Mutational analysis of an antibody Fv designed against a Salinarimonas HTH protein

The target was the HTH cro/C1-type domain-containing protein from Salinarimonas.

Target sequence (residues cited without a prefix): MTLKELLGSNVRAARNARGWSQALLAEKAGMAVNSVGRMERGEMGLSFKRIDAVANALDVEPAALFAVEPPVTPTPEKARLLHRIQVLLHRMSEEELLRLMRVVKAVET

Starting Fv (heavy chain H: and light chain L:, each numbered sequentially): VH: EVQLVESGGGLVQPDGSLRLSCAVSGYSSISRSNYNWIRQAPGKGLEWVASVSRNGNTNYNPSVKGRITISRDDSKNTFYLQMNSLRAEDTAVYYCARGIRNPWGIPFDVWGQGTLVTVSS VL: DIQLTQSPSSLSASVGDRVTITCRASQSLYSERFNFLNWYQQKPGKAPKLLIYAASALQSGVPSRFSGSGSGTDFTLTISSLQPEDFATYYCQQTLGSSWTFGQGTKVEIK

A model of the two together, with the target as the first chain:
Amino acid sequence: MTLKELLGSNVRAARNARGWSQALLAEKAGMAVNSVGRMERGEMGLSFKRIDAVANALDVEPAALFAVEPPVTPTPEKARLLHRIQVLLHRMSEEELLRLMRVVKAVET
Amino acid sequence: EVQLVESGGGLVQPDGSLRLSCAVSGYSSISRSNYNWIRQAPGKGLEWVASVSRNGNTNYNPSVKGRITISRDDSKNTFYLQMNSLRAEDTAVYYCARGIRNPWGIPFDVWGQGTLVTVSS
Amino acid sequence: DIQLTQSPSSLSASVGDRVTITCRASQSLYSERFNFLNWYQQKPGKAPKLLIYAASALQSGVPSRFSGSGSGTDFTLTISSLQPEDFATYYCQQTLGSSWTFGQGTKVEIK
């Protein structure tokens, strides 16, 4: 993930958590709506002045817009797949699990 | 090291008014935090009431809109909950809590001890 | 409003047991790359204490026997080996959007 992508992702997360449209963020930050969209997609960066404006609009510290923590959680789709796999594994014998482990190791390469 | 202490609770008659205070210590300034009031009726669960951001923006639970106002005074390291037209359902322990807004939300990481508000005639 | 439903409402367990509490949201709490769900512990007569934020991140100073998992609408708090001091009520909370809500709580009693 590039720095522009990290900034864009964190801005979008903070904006969505407030229930704001891109247009509302643009208005509050003094930016064009197109620019908010491009920045959120990681397609453009912002000057330090614009970063301050976006941070103030979202009511976050500027440093929070570059935070990498907490670790990214699985998507709902991946979480459902992991759960379904766990159910299947629970029904397997030890012998079957050992065979499955060898297959999984081969796929990871 | 950050501490929050509520005060101003007590017995109040229906349709009365009460102002709760939350004093913040362990900071040089409260301007960097989001502050919240959460209440808990006797034997019941937690209910978020209101928040005030570092920029002074406020947000309210729809159930209390129009009767309750949150505010902050950074010069006194204190924030407030003004409650008007009080009803029996407002009887609860009122907690103040701090959060710092992040891209992953606003977890409440520091809480006060609570102050009891009783509305009865 | 996003409703959070916890299960079970109460449970009794012995010291050393593995305890699992679920929280189900009426709509997805996953946005961008985060789940907007927190877990709190509240002991009788005390204020709540933050345990888990962002569904799975452990708050500083919280014992490692506590863990959180799930994404979207279904979340789980797990206590891997229940201790006597874990007698408490546990709440999930969502902070997505403008109206933040708590689950109804799960009371954990020690046998």
């Amino acid at each position: 993930m590039t720095l522009k992508e990290l900034l864009g992702s964190n801005v979008r997360a903070a904006r969505n958590a407030r229930g704001w449209s891109q247009a509302l963020l643009a208005e509050k930050a003094g930016m064009a709506v197109n620019s908010v969209g491009r920045m959120e997609r990681g397609e453009m960066g912002l000057s330090f002045k614009r970063i301050d404006a976006v941070a103030n609009a979202l009511d976050v510290e500027p440093a929070a817009l570059f935070a990498v923590e907490p670790p990214v959680t699985p998507t709902p789709e991946k979480a459902r797949l992991l759960h379904r796999i766990q159910v299947l594994l629970h029904r397997m014998s030890e012998e079957e699990l050992l065979r499955l482990m060898r297959v999984v190791k081969a796929v990871e390469t | 090291e950050v501490q929050l202490v509520e005060s101003g609770g007590g017995l109040v008659q229906p349709d009365g008014s009460l102002r709760l205070s939350c004093a913040v210590s362990g900071y040089s300034s409260i301007s960097r935090s989001n502050y919240n009031w959460i209440r808990q009726a006797p034997g019941k669960g937690l209910e978020w009431v209101a928040s005030v951001s570092r920029n002074g923006n406020t947000n309210y639970n729809p159930s209390v809109k129009g009767r309750i106002t949150i505010s902050r005074d950074d010069s006194k390291n204190t924030f407030y909950l003004q409650m008007n037209s009080l009803r029996a359902e407002d009887t609860a322990v009122y907690y103040c809590a701090r959060g710092i807004r992040n891209p992953w939300g606003i977890p409440f990481d520091v809480w006060g001890q609570g102050t009891l508000v009783t509305v009865s005639s | 409003d996003i409703q959070l439903t916890q299960s079970p409402s109460s449970l009794s367990a012995s010291v050393g047991d593995r305890v699992t509490i679920t929280c189900r949201a009426s709509q997805s709490l996953y946005s961008e790359r985060f789940n907007f769900l927190n877990w709190y512990q509240q002991k009788p007569g005390k204020a709540p204490k933050l345990l888990i934020y962002a569904a799975s991140a452990l708050q500083s100073g919280v014992p490692s026997r506590f863990s959180g998992s799930g994404s979207g609408t279904d979340f789980t708090l797990t206590i891997s080996s229940l201790q006597p001091e874990d007698f408490a009520t546990y709440y999930c909370q969502q902070t997505l959007g403008s109206s933040w809500t708590f689950g109804q709580g799960t009371k954990v009693e020690i046998k």

All structures and binding effects described here were predicted by computation, and none was measured experimentally.

1. The first candidate, L:Arg33Gln/L:Asn35Gln, scored far below the starting Fv, which remained the working design. In CDR-L1, L:Arg33 had hydrogen-bonded to target Ser9 and Asn10 and rested against Val72, while L:Asn35 had hydrogen-bonded to Thr73. The mutant could not be placed reliably on the target. Glutamine is shorter than arginine and longer than asparagine, so it may have mismatched these partners, although the mutations were not separated.

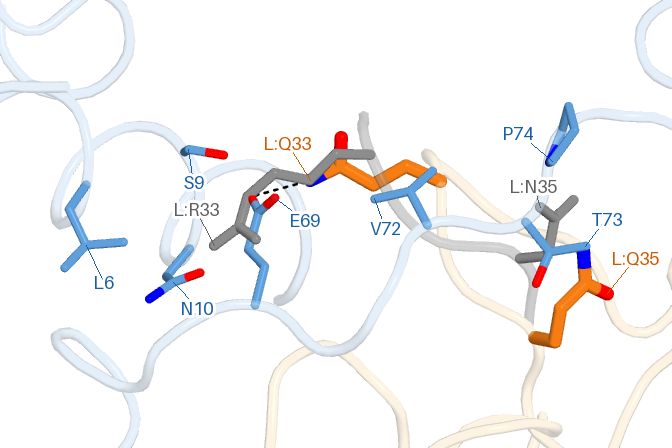
L:Arg33Gln/L:Asn35Gln near target Ser9, Asn10, Val72 and Thr73, with old side chains in gray, new ones in orange and target residues in blue. Here and below, any dashes link polar atoms that lie close in one sampled model; the text goes by what most predictions agree on, which may be fewer bonds.

2. H:Asn102Ser was predicted to leave binding essentially unchanged and was not retained. This CDR-H3 asparagine had only grazed target Ala64, and serine made similarly marginal contact with Val60. A backbone hydrogen bond between H:Arg54 and target Asp59 disappeared without evident cost.

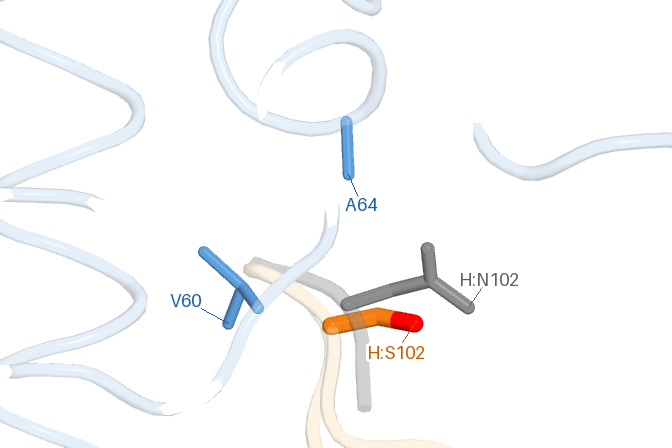
H:Asn102Ser beside target Val60 and Ala64.

3. L:Leu96Met scored level with the working design and was set aside. Both side chains lightly brushed target Asn16 and Ala17 from CDR-L3, consistent with an exchange between hydrophobic residues of similar size.

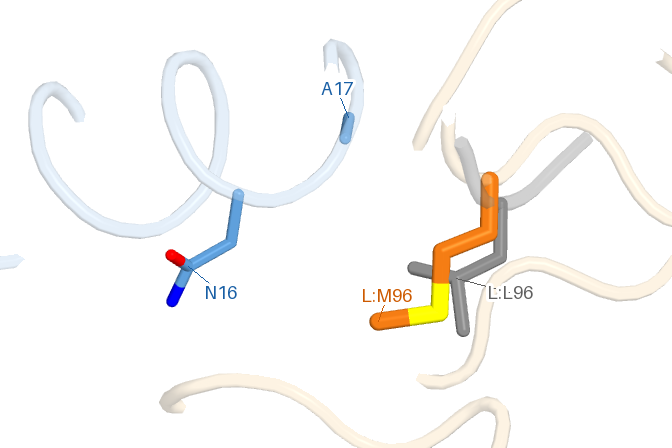
L:Leu96Met beside target Asn16 and Ala17.

4. L:Phe34Tyr/L:Ala54Leu was computed to be strongly unfavorable and was discarded. L:Phe34 in CDR-L1 had lain against target Ala13 and Pro70, and L:Ala54 in CDR-L2 had met the same proline. No dependable complex emerged for the mutant. An added hydroxyl or a larger aliphatic group could have crowded this nonpolar patch, but neither mutation could be singled out.

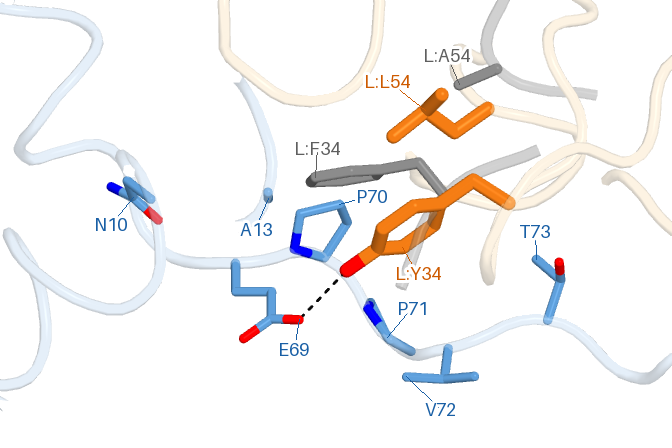
L:Phe34Tyr/L:Ala54Leu with target Asn10, Ala13 and the segment from Glu69 to Thr73.

5. L:Leu96Gly was predicted to weaken binding greatly and was rejected. The binding orientation became uncertain, which the leucine's slight contacts with target Asn16 and Ala17 did not explain. Since methionine had been tolerated, a substantial side chain may have been needed to support CDR-L3, where neighboring L:Gly97 formed a main-chain hydrogen bond with target Ala17.

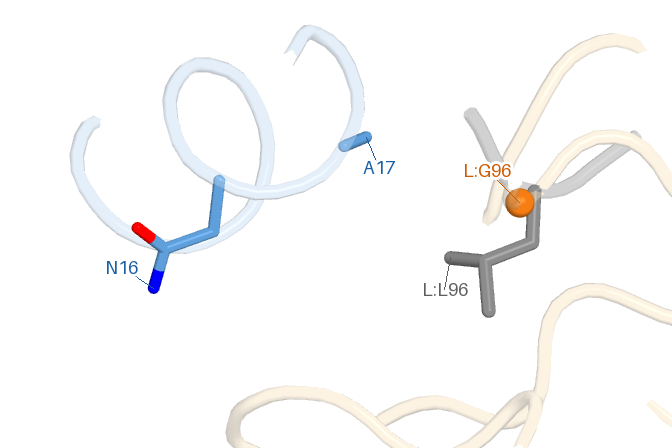
L:Leu96Gly beside target Asn16 and Ala17.

6. H:Pro103Tyr/L:Tyr30Thr scored below the working design and was not kept. The CDR-H3 proline had packed against target Asn10 and Ala64, whereas tyrosine met Pro71 in a shifted complex. In CDR-L1, threonine did not maintain the contacts of L:Tyr30 with target Thr75 and Pro76. H:Arg101 moved away from target Arg18, gaining hydrogen bonds to the backbone of Asp59 and Val60 and a salt bridge with Glu61, but H:Trp104 lost its packing on Pro70. The polar gains apparently did not offset the disturbed packing.

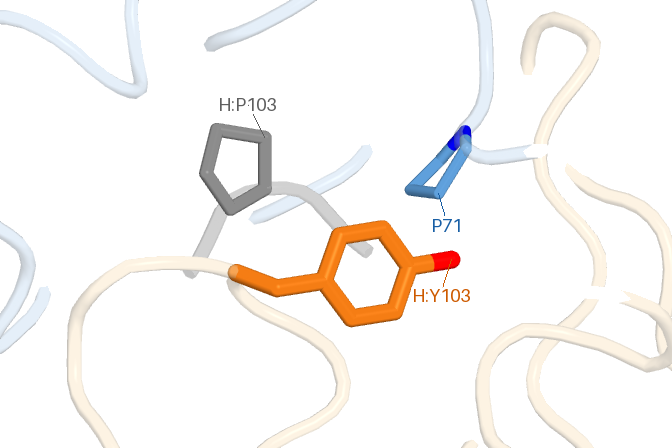
H:Pro103Tyr near target Pro71, with the previous binder superimposed on the new pose.

7. The single mutation H:Trp104Val was computed to be highly unfavorable, and tryptophan was retained. Its indole had extended from CDR-H3 across target loop residues Ala67, Glu69 and Pro70. With valine, the Fv had no well-defined placement, suggesting that a small branched side chain could not cover this broad surface.

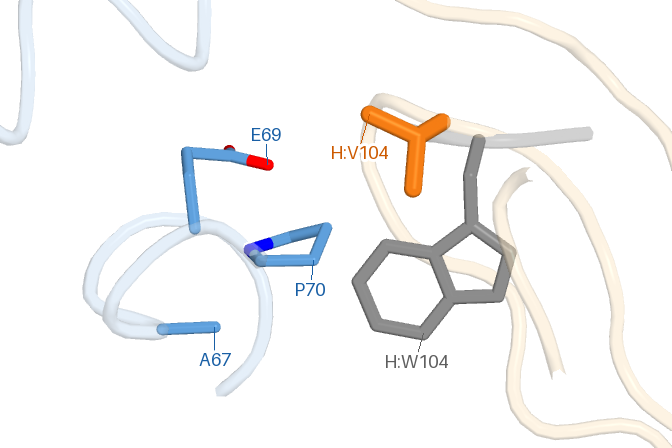
H:Trp104Val with target Ala67, Glu69 and Pro70.

8. H:Arg101Leu/H:Pro103Val made no appreciable difference to predicted binding and was not adopted. H:Arg101 had packed against target Val60 and the like-charged Arg18, while leucine contacted target Asp59 instead. Valine preserved the proline's contact with Asn10 but not with Ala64. Relief of charge repulsion may have balanced lost packing, or both changes may have mattered little.

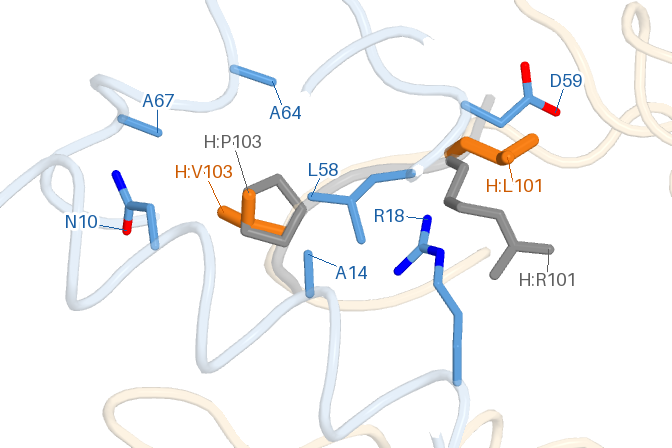
H:Arg101Leu/H:Pro103Val near target Asn10, Arg18, Asp59 and Ala64, with the previous binder overlaid on the new pose.

9. H:Ser53Ile/H:Trp104Met scored far below the working design and was dropped. H:Ser53 in CDR-H2 had sat against target Asp59, and H:Trp104 had covered the loop around Pro70. The mutant's contacts could not be assigned with confidence. A bulky hydrophobic group beside a carboxylate and the loss of the indole were both plausible liabilities.

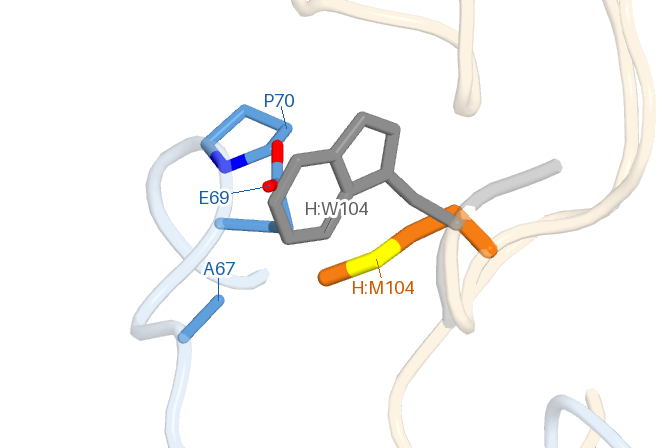
H:Trp104Met with target Ala67, Glu69 and Pro70.

10. H:Trp104Lys/L:Tyr30His was predicted to weaken binding severely, so the working design stood. The original residues had contacted the target from Ala67 to Pro70 and at Thr75 and Pro76, respectively, and no reliable arrangement was found after their replacement. Lysine might in principle pair with target Glu69, but it lacks a flat packing surface. The result resembled that of H:Trp104Val, although histidine may also have contributed.

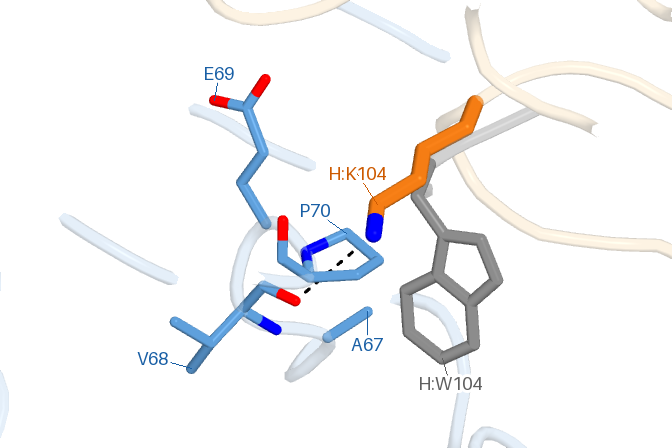
H:Trp104Lys with target Ala67, Val68, Glu69 and Pro70.

11. H:Asn34Asp was computed to be neutral and was not carried forward. The CDR-H1 asparagine had been at the edge of contact with target Asp59, and aspartate had no persistent partner. Target Asp59 gained a hydrogen bond from H:Asn57 and lost one from the H:Arg54 backbone, possibly an even trade.

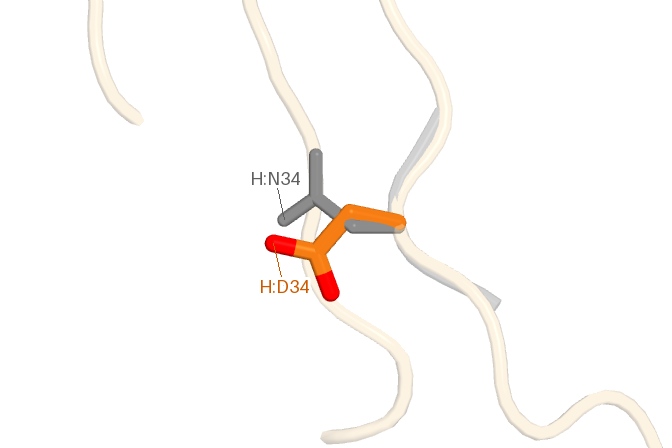
H:Asn34Asp, with the previous binder overlaid on the new pose and no target residue near enough to show.

12. H:Asn59Asp was predicted to strengthen binding and entered the working design. Neither residue at this CDR-H2 position touched the target consistently, so direct contacts did not account for the gain. Longer-range attraction between the new carboxylate and positive charge on the target was one possible cause.

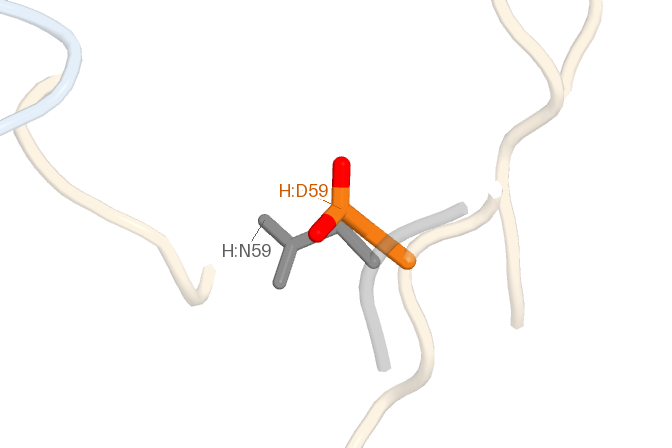
H:Asn59Asp, with no target residue near enough to show.

13. L:Arg33Thr scored far below the updated working design and was rejected. The arginine had engaged target Ser9, Asn10 and Val72, and with threonine no credible binding mode was obtained. Threonine was probably too short to reach these partners. This candidate isolated the importance of L:Arg33, whose replacement could also have explained the first result.

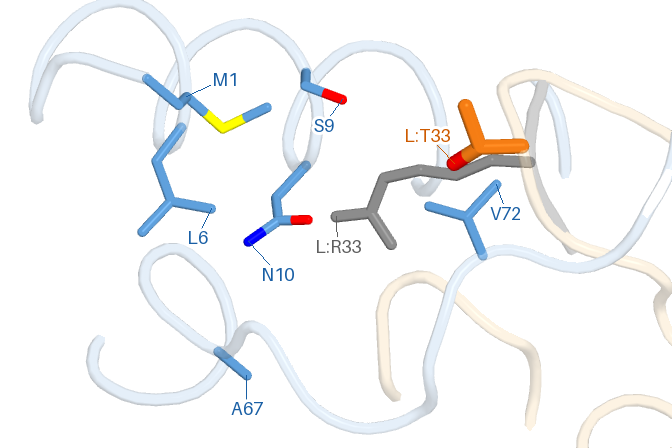
L:Arg33Thr with target residues including Leu6, Ser9, Asn10 and Val72.

14. H:Pro107Tyr/L:Tyr30Arg was computed to be favorable, and both mutations joined the working design. Position H:107 in CDR-H3 made no lasting target contact before or after, and L:Arg30 gave up the tyrosine's packing on Thr75 and Pro76. Elsewhere, H:Asp59 formed a salt bridge with target Arg18, L:Arg33 gained a hydrogen bond to the Val68 backbone, and H:Trp104 exchanged Glu69 for Pro71. The L:Asn35 bond to Thr73 and the L:Tyr53 contact with Pro70 were lost. The benefit thus appeared indirect and could not be assigned to either mutation.

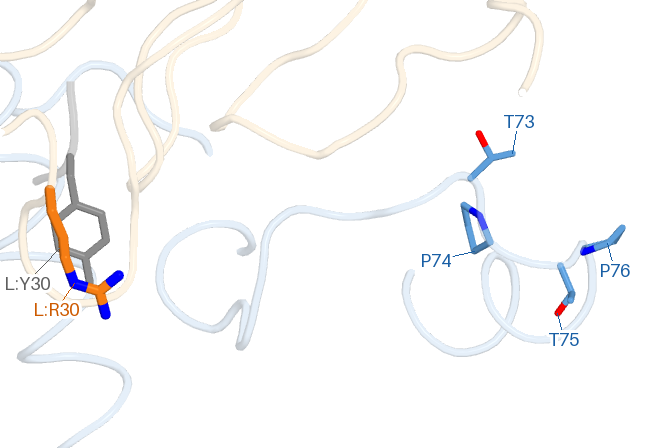
L:Tyr30Arg with target Thr73, Pro74, Thr75 and Pro76.

15. L:Ser31Pro/L:Phe36His scored about the same as the working design and was not retained. In CDR-L1, proline replaced the serine's hydrogen bond to target Asn16 with packing, while histidine kept the phenylalanine's contact with Ala17 but not Ala13. The salt bridges of H:Arg54 and H:Asp59 disappeared. New packing of H:Arg54 on target Glu61 and H:Trp104 on Glu69, with a hydrogen bond from L:Arg33 to the Ser9 backbone, may have compensated.

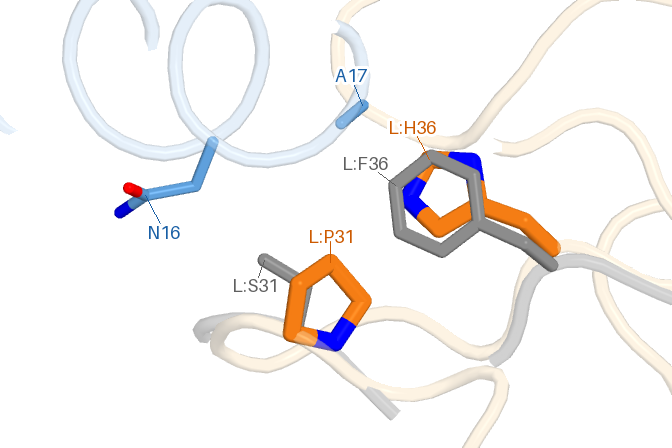
L:Ser31Pro/L:Phe36His near target Asn16 and Ala17, with the previous binder superimposed on the new pose.

16. H:Trp104Met, now made alone, was predicted to weaken binding and was discarded. Tryptophan had covered target Ala67, Pro70 and Pro71, whereas methionine retained only Pro70. H:Arg54 lost its salt bridges and L:Glu32 its hydrogen bond to Ser9, although new packing arose elsewhere, including L:Ala57 on Pro70. The penalty was milder than for valine in the earlier background, perhaps because methionine replaced more of the indole's surface.

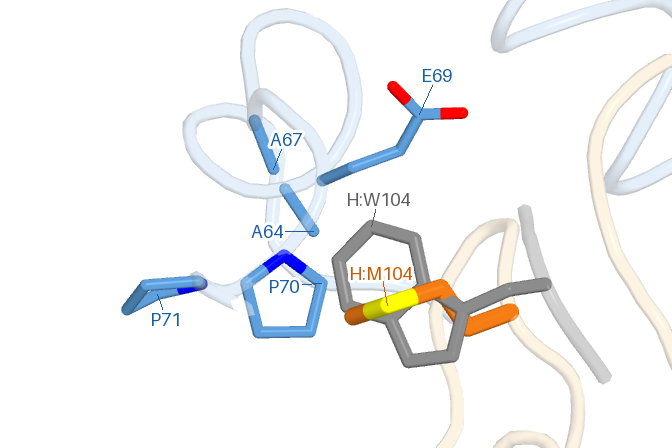
H:Trp104Met with target Ala64, Ala67, Glu69, Pro70 and Pro71.

17. L:Trp100Leu scored above the working design and was adopted. The CDR-L3 tryptophan had only skimmed target Ala17, leucine made no consistent contact, and H:Arg54 lost a hydrogen bond to the Val60 backbone. These changes did not explain the improvement, although the smaller side chain may have let adjacent loops settle more easily.

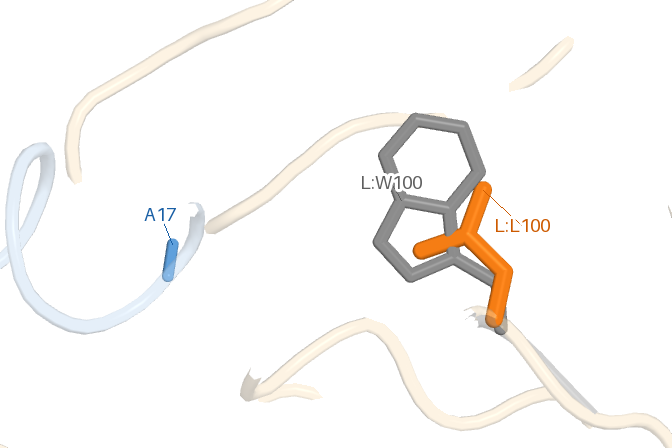
L:Trp100Leu beside target Ala17.

The best design overall carried H:Asn59Asp/H:Pro107Tyr/L:Tyr30Arg/L:Trp100Leu. It scored far above the starting Fv, and its interface was predicted with confidence.

Final sequence: VH: EVQLVESGGGLVQPDGSLRLSCAVSGYSSISRSNYNWIRQAPGKGLEWVASVSRNGNTDYNPSVKGRITISRDDSKNTFYLQMNSLRAEDTAVYYCARGIRNPWGIYFDVWGQGTLVTVSS VL: DIQLTQSPSSLSASVGDRVTITCRASQSLRSERFNFLNWYQQKPGKAPKLLIYAASALQSGVPSRFSGSGSGTDFTLTISSLQPEDFATYYCQQTLGSSLTFGQGTKVEIK

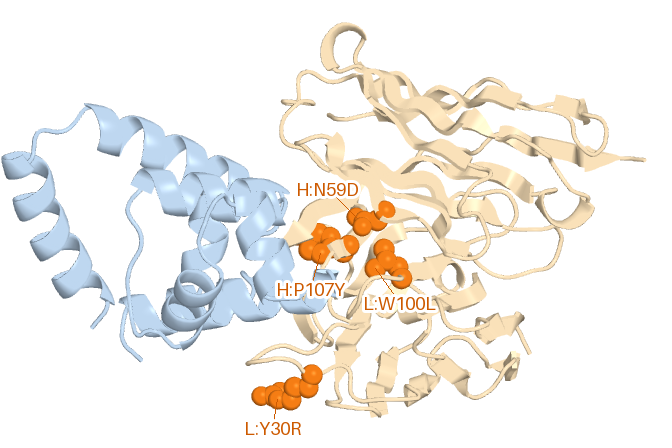
The whole final complex, with the target in pale blue, the binder in pale orange and side chains that differ from the start as orange spheres.

Taken together, the predictions favored preserving two anchors. Position H:104 called for a broad aromatic side chain against target Ala67, Pro70 and Pro71. Position L:33 called for the reach and hydrogen-bond donors of arginine, which in the final model linked target Ser9 and Asn10 with the backbone of Ala67 and Val68. Around these, L:Phe34, L:Phe36 and the small L:Ala54 covered the nonpolar surface of target Ala13, Ala17 and Pro70, while the compact H:Pro103 fitted against Asn10 and Ala64. The preferences at these surrounding positions were less certain because they were tested only in pairs. Leucine or methionine suited L:96, next to the main-chain bond from L:Gly97 to target Ala17.

The final model also favored complementary charges, with H:Arg32, H:Arg54 and H:Arg101 facing the acidic patch of target Asp59 and Glu61, and H:Asp59 facing target Arg18. Individual salt bridges could nevertheless be lost without a net penalty when other contacts formed. The predictions argued against smaller residues at either anchor, against glycine at L:96 and, more tentatively, against added bulk at H:53, H:103, L:34 or L:54. The favored mutations lay outside the anchors, at positions where the new side chain initially made no stable contact with the target.